# Mutating a nanobody against a Clostridiaceae peptidase M15B domain-containing protein

Target, a peptidase M15B domain-containing protein from Clostridiaceae: MLNEKTREAAVLFLRIAEDQGLEVMITETYRTQERQDYLYEQGRTRPGQVVTWTRNSQHTKRNAFDIAKNVRGEEYSDKEFFRKAAEIGEMIGLEAGYFWGDGKQDMPHFQMNRFGRIYYPEGYE

Starting nanobody, numbered sequentially along the chain: EVQLVESGGGVVQPGGSLRLSCVASRIIKRLLSVAWYRQTPGNQRDWLATIYFIGRTNYADSVKGRFTVSRDNAKNTVYLQMNSLRPEDTALYYCRDRFNGYWGQGTLVTVSS

A model of the two together, with the target as the first chain:
């Protein structure tokens, strides 16, 4: 699933999100390099809309996870949910795709920062 | 108990500066995103600026270049530095905890000769 450090961050993220009343479901953690290459070619060498900007996804390194709102019919429609989730993630050291600019926003996506550092807020250690 | 307290408002001449503070009470252990708004009588609150926990900022075009939002996470405090003030900046200024939805009581800024 996730490497050890990223899994630790995801657990902390879920604890805080629950305490803040966010109904979070983790939807994707690991992706094979073959799958990533296939997705990358959509909208480039294959028809369809572009769905990823990189062949070198953090999902293939078990360094990333995606989320959805755990409410049937509202899994991806609540932008406030994704903003709040992104704020929690950044506070504890995750990089949130929600804040990616230049048309690269990926609201469900979280990945471990390249330093591997997790910040535990008071009361969560 | 009051959750957010603005301070630093007052009377200032055109071209002057003020620094507003927004301090969270003990109930809010940690401010995440915070936004500043202002309001004149009979109008909706106008968004001015937002700052996120890690320091990312956004500004309304009407104040960009004159107002600067900043934060001190150790003090659980957010600031609004207002420079080159104009009479049209006269308003009641509010901070808002965007994550929790709390509003402060407001601090009055009057820009007048």
């Amino acid at each position: 699933m996730l490497n050890e450090k990223t899994r630790e961050a995801a657990v902390l993220f879920l604890r805080i999100a629950e305490d803040q009343g966010l109904e979070v479901m983790i939807t994707e953690t690991y992706r094979t390099q073959e799958r990533q290459d296939y997705l990358y070619e959509q909208g480039r060498t294959r028809p369809g809309q572009v769905v990823t900007w990189t062949r070198n996804s953090q999902h293939t390194k078990r360094n990333a996870f995606d989320i959805a709102k755990n409410v049937r019919g509202e899994e991806y429609s609540d932008k406030e949910f994704f903003r709040k989730a992104a704020e929690i993630g950044e506070m504890i050291g995750l990089e949130a795709g929600y804040f990616w600019g230049d048309g690269k926003q990926d609201m469900p996506h979280f990945q471990m920062n390249r330093f591997g550092r997790i910040y535990y807020p008071e009361g969560y250690e | 108990e009051v959750q957010l307290v603005e301070s630093g408002g007052g009377v200032v001449q055109p071209g002057g500066s003020l620094r507003l503070s927004c301090v969270a009470s003990r109930i809010i252990k940690r401010l995440l995103s915070v936004a500043w708004y202002r309001q004149t009588p009979g109008n909706q609150r106008d968004w001015l600026a937002t700052i996120y926990f890690i320091g990312r900022t956004n500004y309304a075009d009407s104040v960009k270049g004159r107002f600067t939002v900043s934060r001190d996470n150790a003090k659980n405090t957010v600031y609004l530095q207002m420079n080159s003030l104009r009479p049209e900046d006269t308003a009641l200024y509010y901070c808002r905890d965007r994550f929790n939805g709390y509003w402060g009581q407001g601090t009055l800024v009057t820009v007048s000769s």

Every structure and binding outcome described here was computed, and none was measured experimentally.

## Step 1: R56M

R56M, in the binder's CDR2, was predicted to be strongly deleterious. Arg56 had formed a salt bridge with target Glu90 and lain against target Phe99. With methionine, the binder could not be placed reliably. Methionine is long and flexible but uncharged, so losing the ion pair was a likely cause. The starting sequence remained the working design.

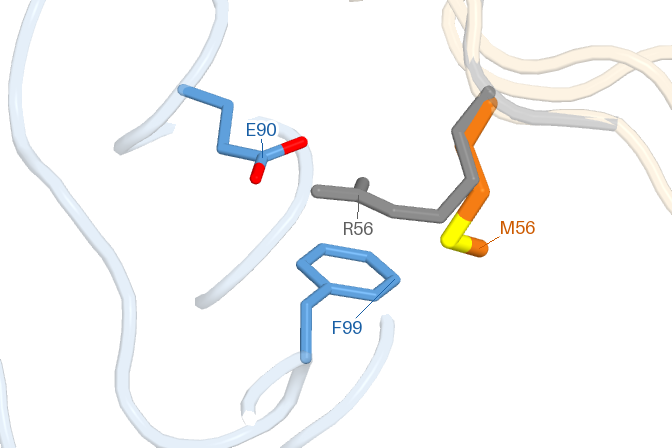
R56M overlaid on the earlier pose near target Glu90 and Phe99, with the old side chain gray, the new one orange and target residues blue. Throughout, dashed lines are the polar contacts of just the one model drawn; the text follows the consensus of the predictions, so the two can differ.

## Step 2: R98K and F99M

The CDR3 pair R98K and F99M gave a much lower predicted affinity. Binder Arg98 had touched target Arg83 despite their shared positive charge. Binder Phe99 had nestled among target Gln20, Lys84, Glu87 and Ile88, with a backbone hydrogen bond to Lys84. No dependable pose emerged. Lysine kept the charge conflict while methionine gave up the broad ring, but their effects could not be separated. Both were dropped.

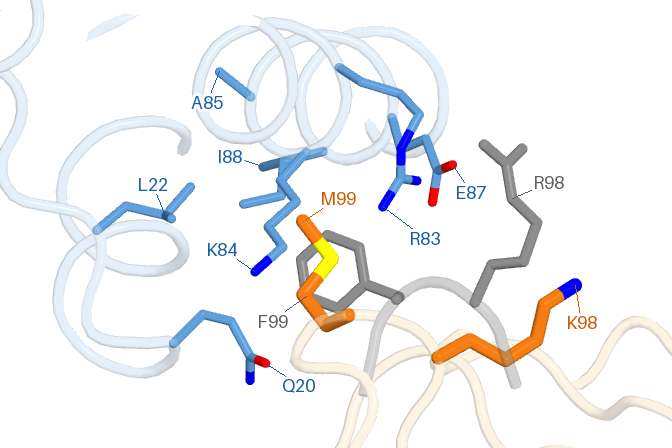
R98K and F99M with target Gln20, Arg83, Lys84, Glu87 and Ile88.

## Step 3: F53S

Predicted affinity fell sharply with F53S in CDR2. The ring of binder Phe53 had rested on target Met91, and the serine variant had no well-defined binding position. A small polar side chain probably could not cover this hydrophobic helix residue. Phe53 stayed.

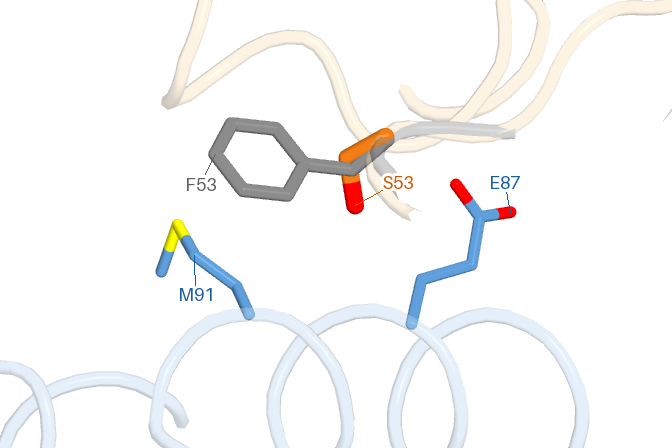
F53S overlaid on the earlier pose, beside target Glu87 and Met91.

## Step 4: R56V and R98G

Together, R56V and R98G were predicted to be highly deleterious, and the pose became uncertain. Glycine removed the like charge beside target Arg83, along with the side chain that had touched it. Valine could not pair with target Glu90. The result fitted a need for Arg56, although the glycine may have contributed. Neither was kept.

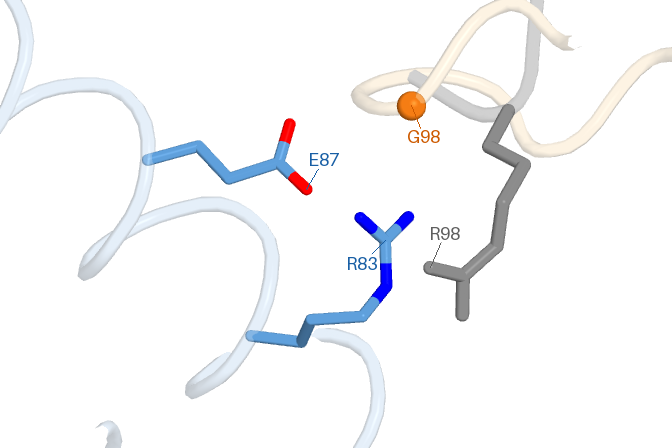
R98G near target Arg83 and Glu87.

## Step 5: I54R

I54R, in CDR2, was predicted to be beneficial. Binder Ile54 had touched only target Glu90, whereas arginine also reached Met91 and the loop residue Tyr119. Its greater length plausibly helped, and its charge may have suited the acidic neighbourhood, though it formed no salt bridge.

Elsewhere, binder Arg30 gained a hydrogen bond to the backbone of target Glu122. Binder Leu32 lost its packing on target Glu87, as did binder Arg98 on target Arg83. The variant became the working design.

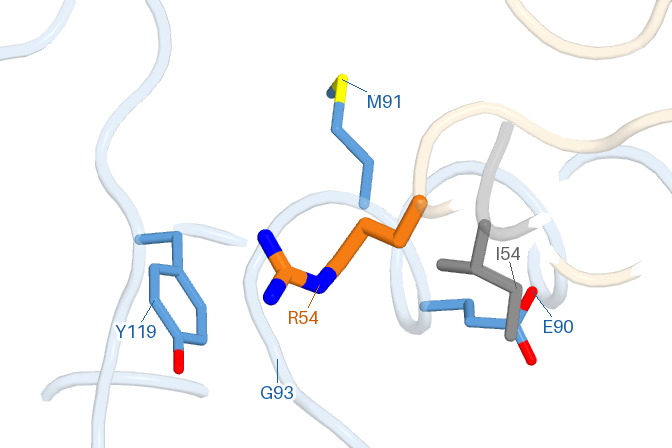
I54R with target Glu90, Met91, Gly93 and Tyr119.

## Step 6: L32A and F99Y

Combining L32A in CDR1 with F99Y in CDR3 lowered predicted affinity greatly. The complex could not be modelled with confidence. Alanine shortened a side chain that had lain on target Met91, while tyrosine added a hydroxyl to the ring seated among target Gln20, Lys84, Glu87 and Ile88. Lost packing or a poorly accommodated hydroxyl could have been responsible. The pair was discarded.

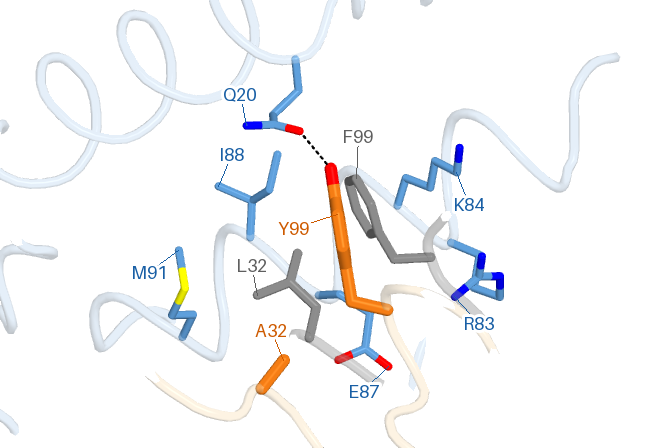
L32A and F99Y with target Gln20, Lys84, Glu87, Ile88 and Met91.

## Step 7: S33I and R54N

A large drop in predicted affinity followed S33I and R54N. Binder Ser33, in CDR1, had hydrogen-bonded to target Glu87 through both backbone and side chain, and isoleucine has no hydroxyl to offer. Asparagine was probably too short to span target Glu90, Met91 and Tyr119 as arginine had. With no reliable pose, the blame could not be divided. The working design was unchanged.

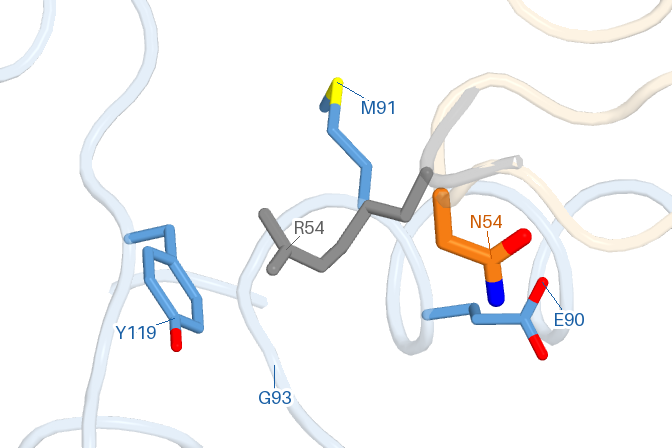
R54N overlaid on the earlier pose, near target Glu90, Met91 and Tyr119.

## Step 8: K29Y and R54K

K29Y with R54K was predicted to be very deleterious and left the binder's placement unresolved. Binder Lys29, in CDR1, had made no consistent contact with the target. Lysine at 54 preserved the charge but lacked arginine's flat guanidinium group, which may have mattered beside target Met91 and Tyr119. An effect of the tyrosine on CDR1 was also possible. Both were set aside.

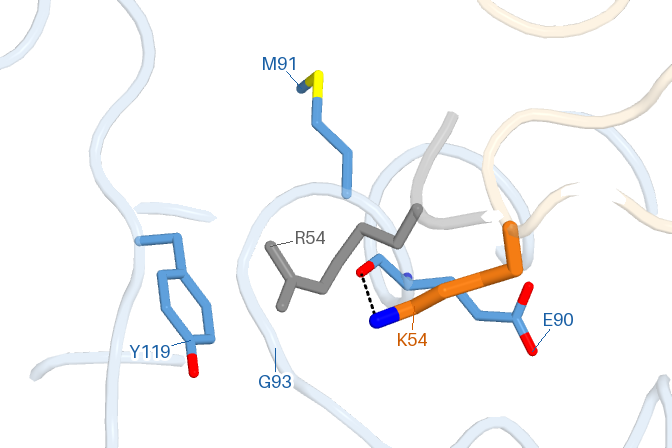
R54K with target Glu90, Met91 and Tyr119.

## Step 9: L32P

Predicted affinity was far lower with L32P. Binder Leu32 had packed against target Met91, and the proline variant found no convincing pose. Proline restricts the backbone, so it may have distorted CDR1 just where binder Ser33 bonded to target Glu87. Leucine was retained.

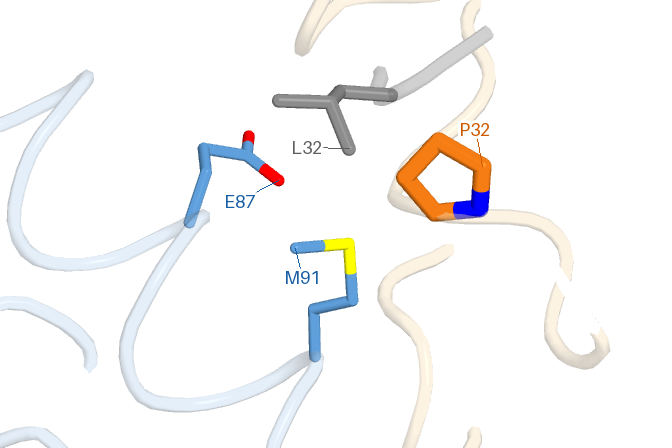
L32P beside target Glu87 and Met91.

## Step 10: S33R and F53Q

The mutations S33R and F53Q were predicted to be strongly deleterious. The binder shifted on the target. Arginine at 33 lost serine's hydrogen bonds to target Glu87 and only grazed Met91. Glutamine at 53 still touched target Met91, adding contact with Pro121 and a backbone hydrogen bond with Glu122.

Binder Ile28 and Lys29 now met target Gln20 and Asp19, respectively. However, binder Tyr52 left target Glu87 and Phe99, and binder Arg54 left target Glu90. The new contacts apparently did not compensate, and the pair was rejected.

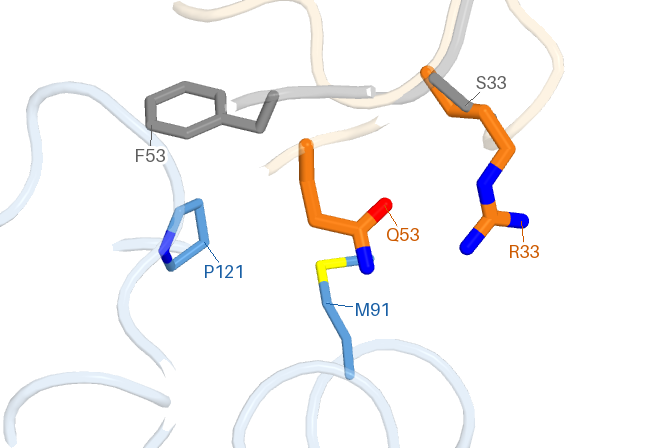
S33R and F53Q near target Met91 and Pro121, with the old binder overlaid on the new pose.

## Step 11: L31I and R54I

L31I and R54I together cut predicted affinity steeply. Binder Leu31, in CDR1, had no stable target contact, and isoleucine at 54 undid the mutation that had reached target Met91 and Tyr119. No trustworthy pose remained. Since the starting design had docked with Ile54, that reversion alone did not explain the missing pose. Neither mutation was carried forward.

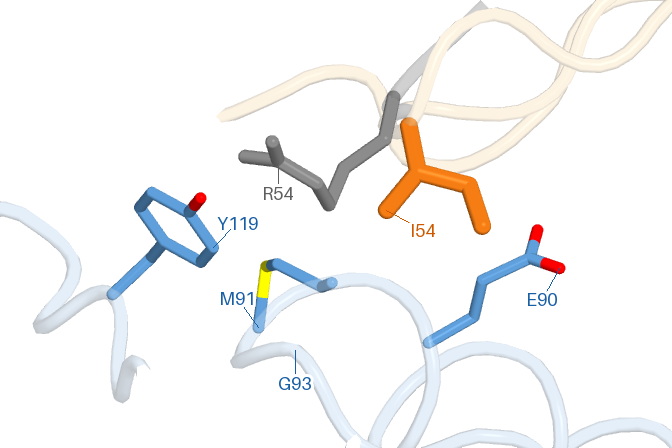
R54I overlaid on the earlier pose, with target Glu90, Met91 and Tyr119.

## Step 12: L32P and R54H

Pairing L32P with R54H was predicted to be severely deleterious, with no clear docking position. Histidine is shorter than arginine and mostly uncharged, so it might not have preserved the contacts with target Glu90, Met91 and Tyr119. Proline alone had already had the same effect, however, so little could be learned about histidine. Both were dropped.

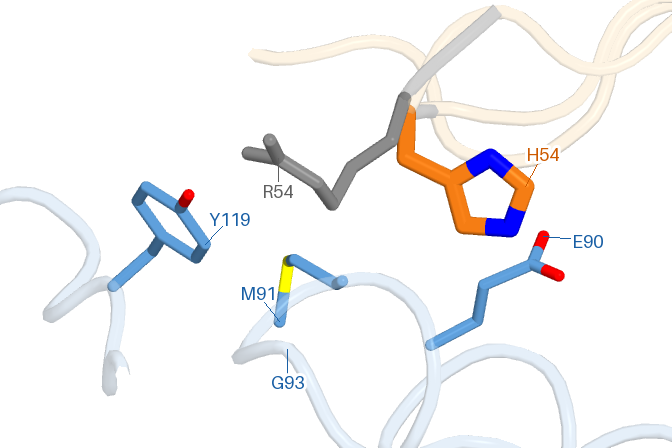
R54H overlaid on the earlier pose, beside target Glu90, Met91 and Tyr119.

## Step 13: Y52W

With Y52W in CDR2, predicted affinity was much lower. Tryptophan packed against target Glu87 and Phe99 just as tyrosine had, and binder Arg54 gained a backbone hydrogen bond to target Glu90. But binder Arg56 lost its salt bridge to Glu90. The larger ring may have disturbed that ion pair, which earlier steps had also suggested was important. Tyr52 stayed.

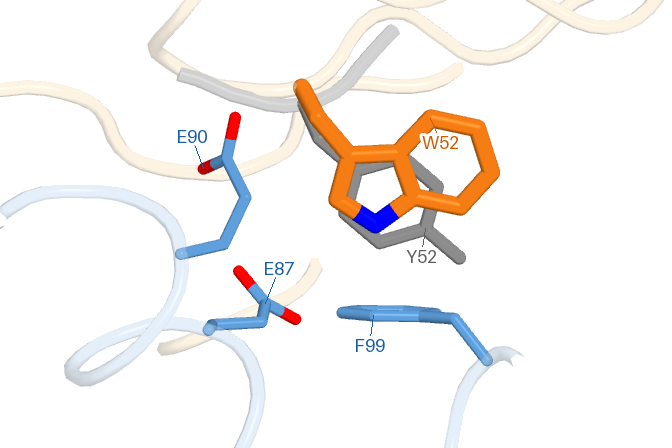
Y52W with target Glu87, Glu90 and Phe99.

## Step 14: L32I and R98Y

L32I with R98Y raised predicted affinity. Tyrosine at 98 removed the like charge beside target Arg83, packed against that residue and formed a backbone hydrogen bond to it. A neutral ring plausibly suited arginine better than a second positive charge had. Isoleucine at 32 exchanged leucine's packing on target Met91 for glancing contacts with Gln20, Glu87 and Met91.

The backbone of binder Phe99 also bonded to target Arg83. Binder Arg54 traded its packing on target Glu90 for a hydrogen bond to that residue's backbone, and binder Ser33 lost its backbone bond to target Glu87. Both mutations entered the working design.

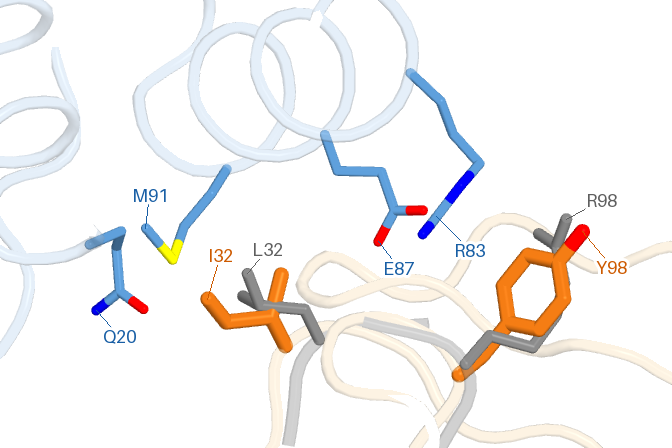
L32I and R98Y with target Gln20, Arg83, Glu87 and Met91.

## Step 15: I32L

The reversion I32L was predicted to be neutral. Leucine regained its packing on target Met91, and binder Ser33 its backbone bond to target Glu87. The hydrogen bonds from binder Arg54 to target Glu90 and from binder Phe99 to target Arg83 disappeared. Because either residue served at 32, the previous gain could be attributed mainly to R98Y. The working design kept Ile32.

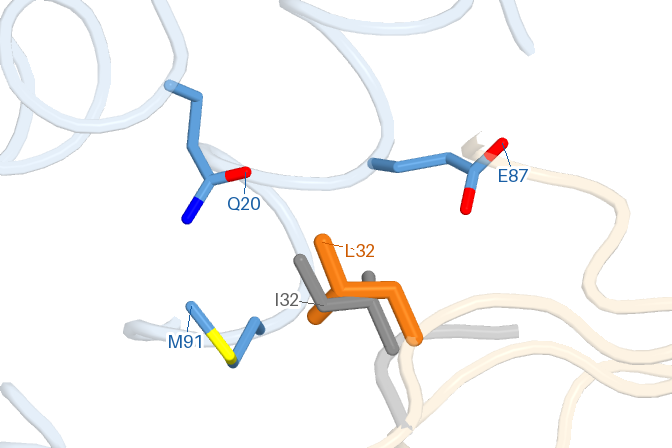
I32L near target Gln20, Glu87 and Met91.

## Step 16: Y98F

Y98F left predicted affinity about the same. Phenylalanine kept the backbone hydrogen bond to target Arg83 but not tyrosine's packing on it. The hydroxyl and that packing therefore seemed dispensable, while the shared bond and the absence of positive charge probably mattered more. Tyr98 was retained.

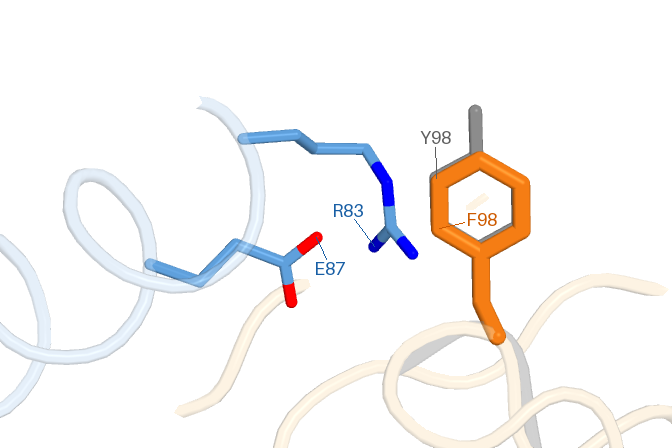
Y98F beside target Arg83 and Glu87.

## Step 17: Y52N and F53M

The CDR2 mutations Y52N and F53M were predicted to be highly deleterious. They removed adjacent rings, one resting on target Glu87 and Phe99 and the other on target Met91, and the pose was no longer reliable. Smaller or more flexible side chains probably covered this surface poorly, though neither mutation was tested alone. Both were discarded.

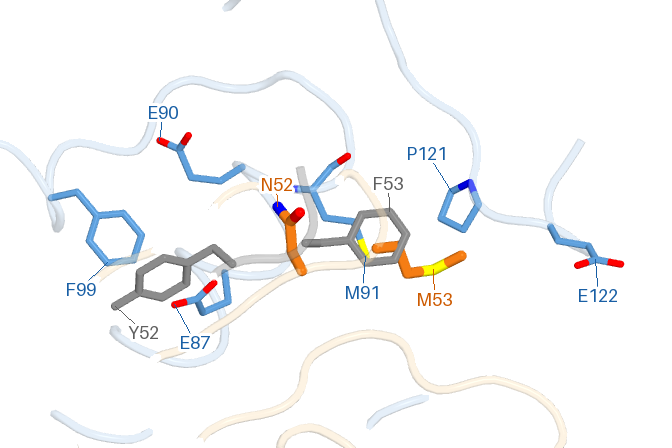
Y52N and F53M with target Glu87, Glu90, Met91 and Phe99.

## Step 18: L31I and R54I

Applied to the current working design, L31I and R54I lowered predicted affinity by a large margin. This time a pose was obtained. Binder position 31 made no lasting contact with either side chain. Isoleucine at 54 touched only target Glu90, giving up arginine's hydrogen bond and its contacts with target Met91 and Tyr119. Binder Phe99 also lost its backbone bond to target Arg83. The contacts pointed to R54I, although L31I could have acted indirectly. Neither was kept.

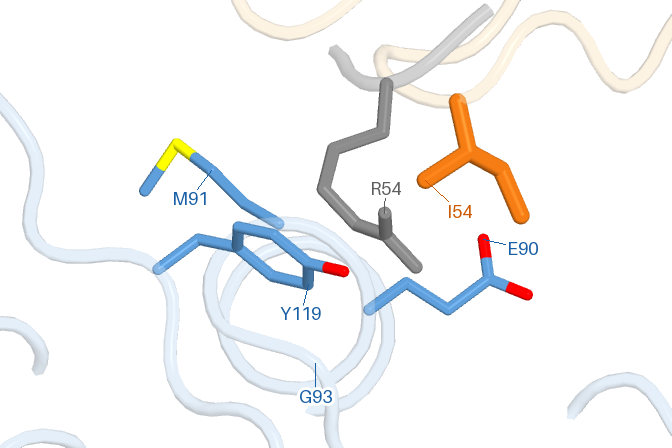
R54I with target Glu90, Met91, Gly93 and Tyr119.

## The final design

The best design came from step 14 and carried L32I, I54R and R98Y. Its predicted affinity was far higher than the starting nanobody's, and its interface was modelled with confidence.

Final sequence: EVQLVESGGGVVQPGGSLRLSCVASRIIKRLISVAWYRQTPGNQRDWLATIYFRGRTNYADSVKGRFTVSRDNAKNTVYLQMNSLRPEDTALYYCRDYFNGYWGQGTLVTVSS

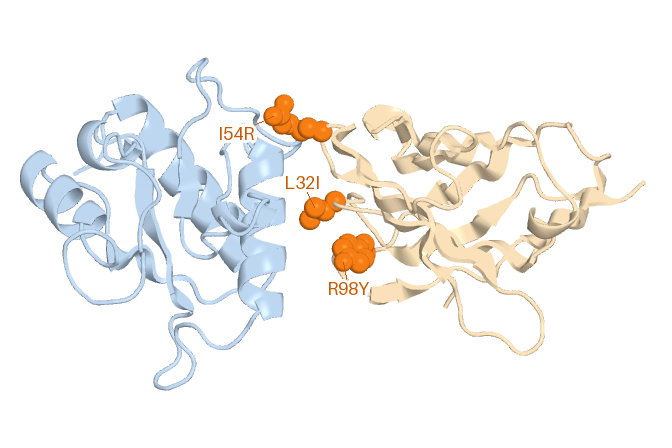
The whole final complex, with the target pale blue, the binder pale orange and the side chains changed from the start as orange spheres.

## What this target wants from a binder

The predictions favored a binder that covered the helical surface around target Glu87, Glu90 and Met91. In CDR2, that meant Tyr52 against target Glu87 and Phe99, Phe53 on target Met91, a long Arg54 reaching target Tyr119, and Arg56 paired with target Glu90.

In CDR3, they favored a neutral aromatic residue at 98, either tyrosine or phenylalanine, beside target Arg83. Binder Phe99 sat among target Gln20, Lys84, Glu87 and Ile88. In CDR1, leucine or isoleucine suited position 32, the small polar Ser33 bonded to target Glu87, and Arg30 reached target Pro121 and Glu122. Positions 33 and 99 were changed only in pairs, and 30 never, so their needs were less certain.

The predictions disfavored positive charge next to target Arg83, proline at binder position 32, tryptophan at 52, serine at 53, isoleucine in place of Arg54, and mutations that broke the salt bridge between binder Arg56 and target Glu90.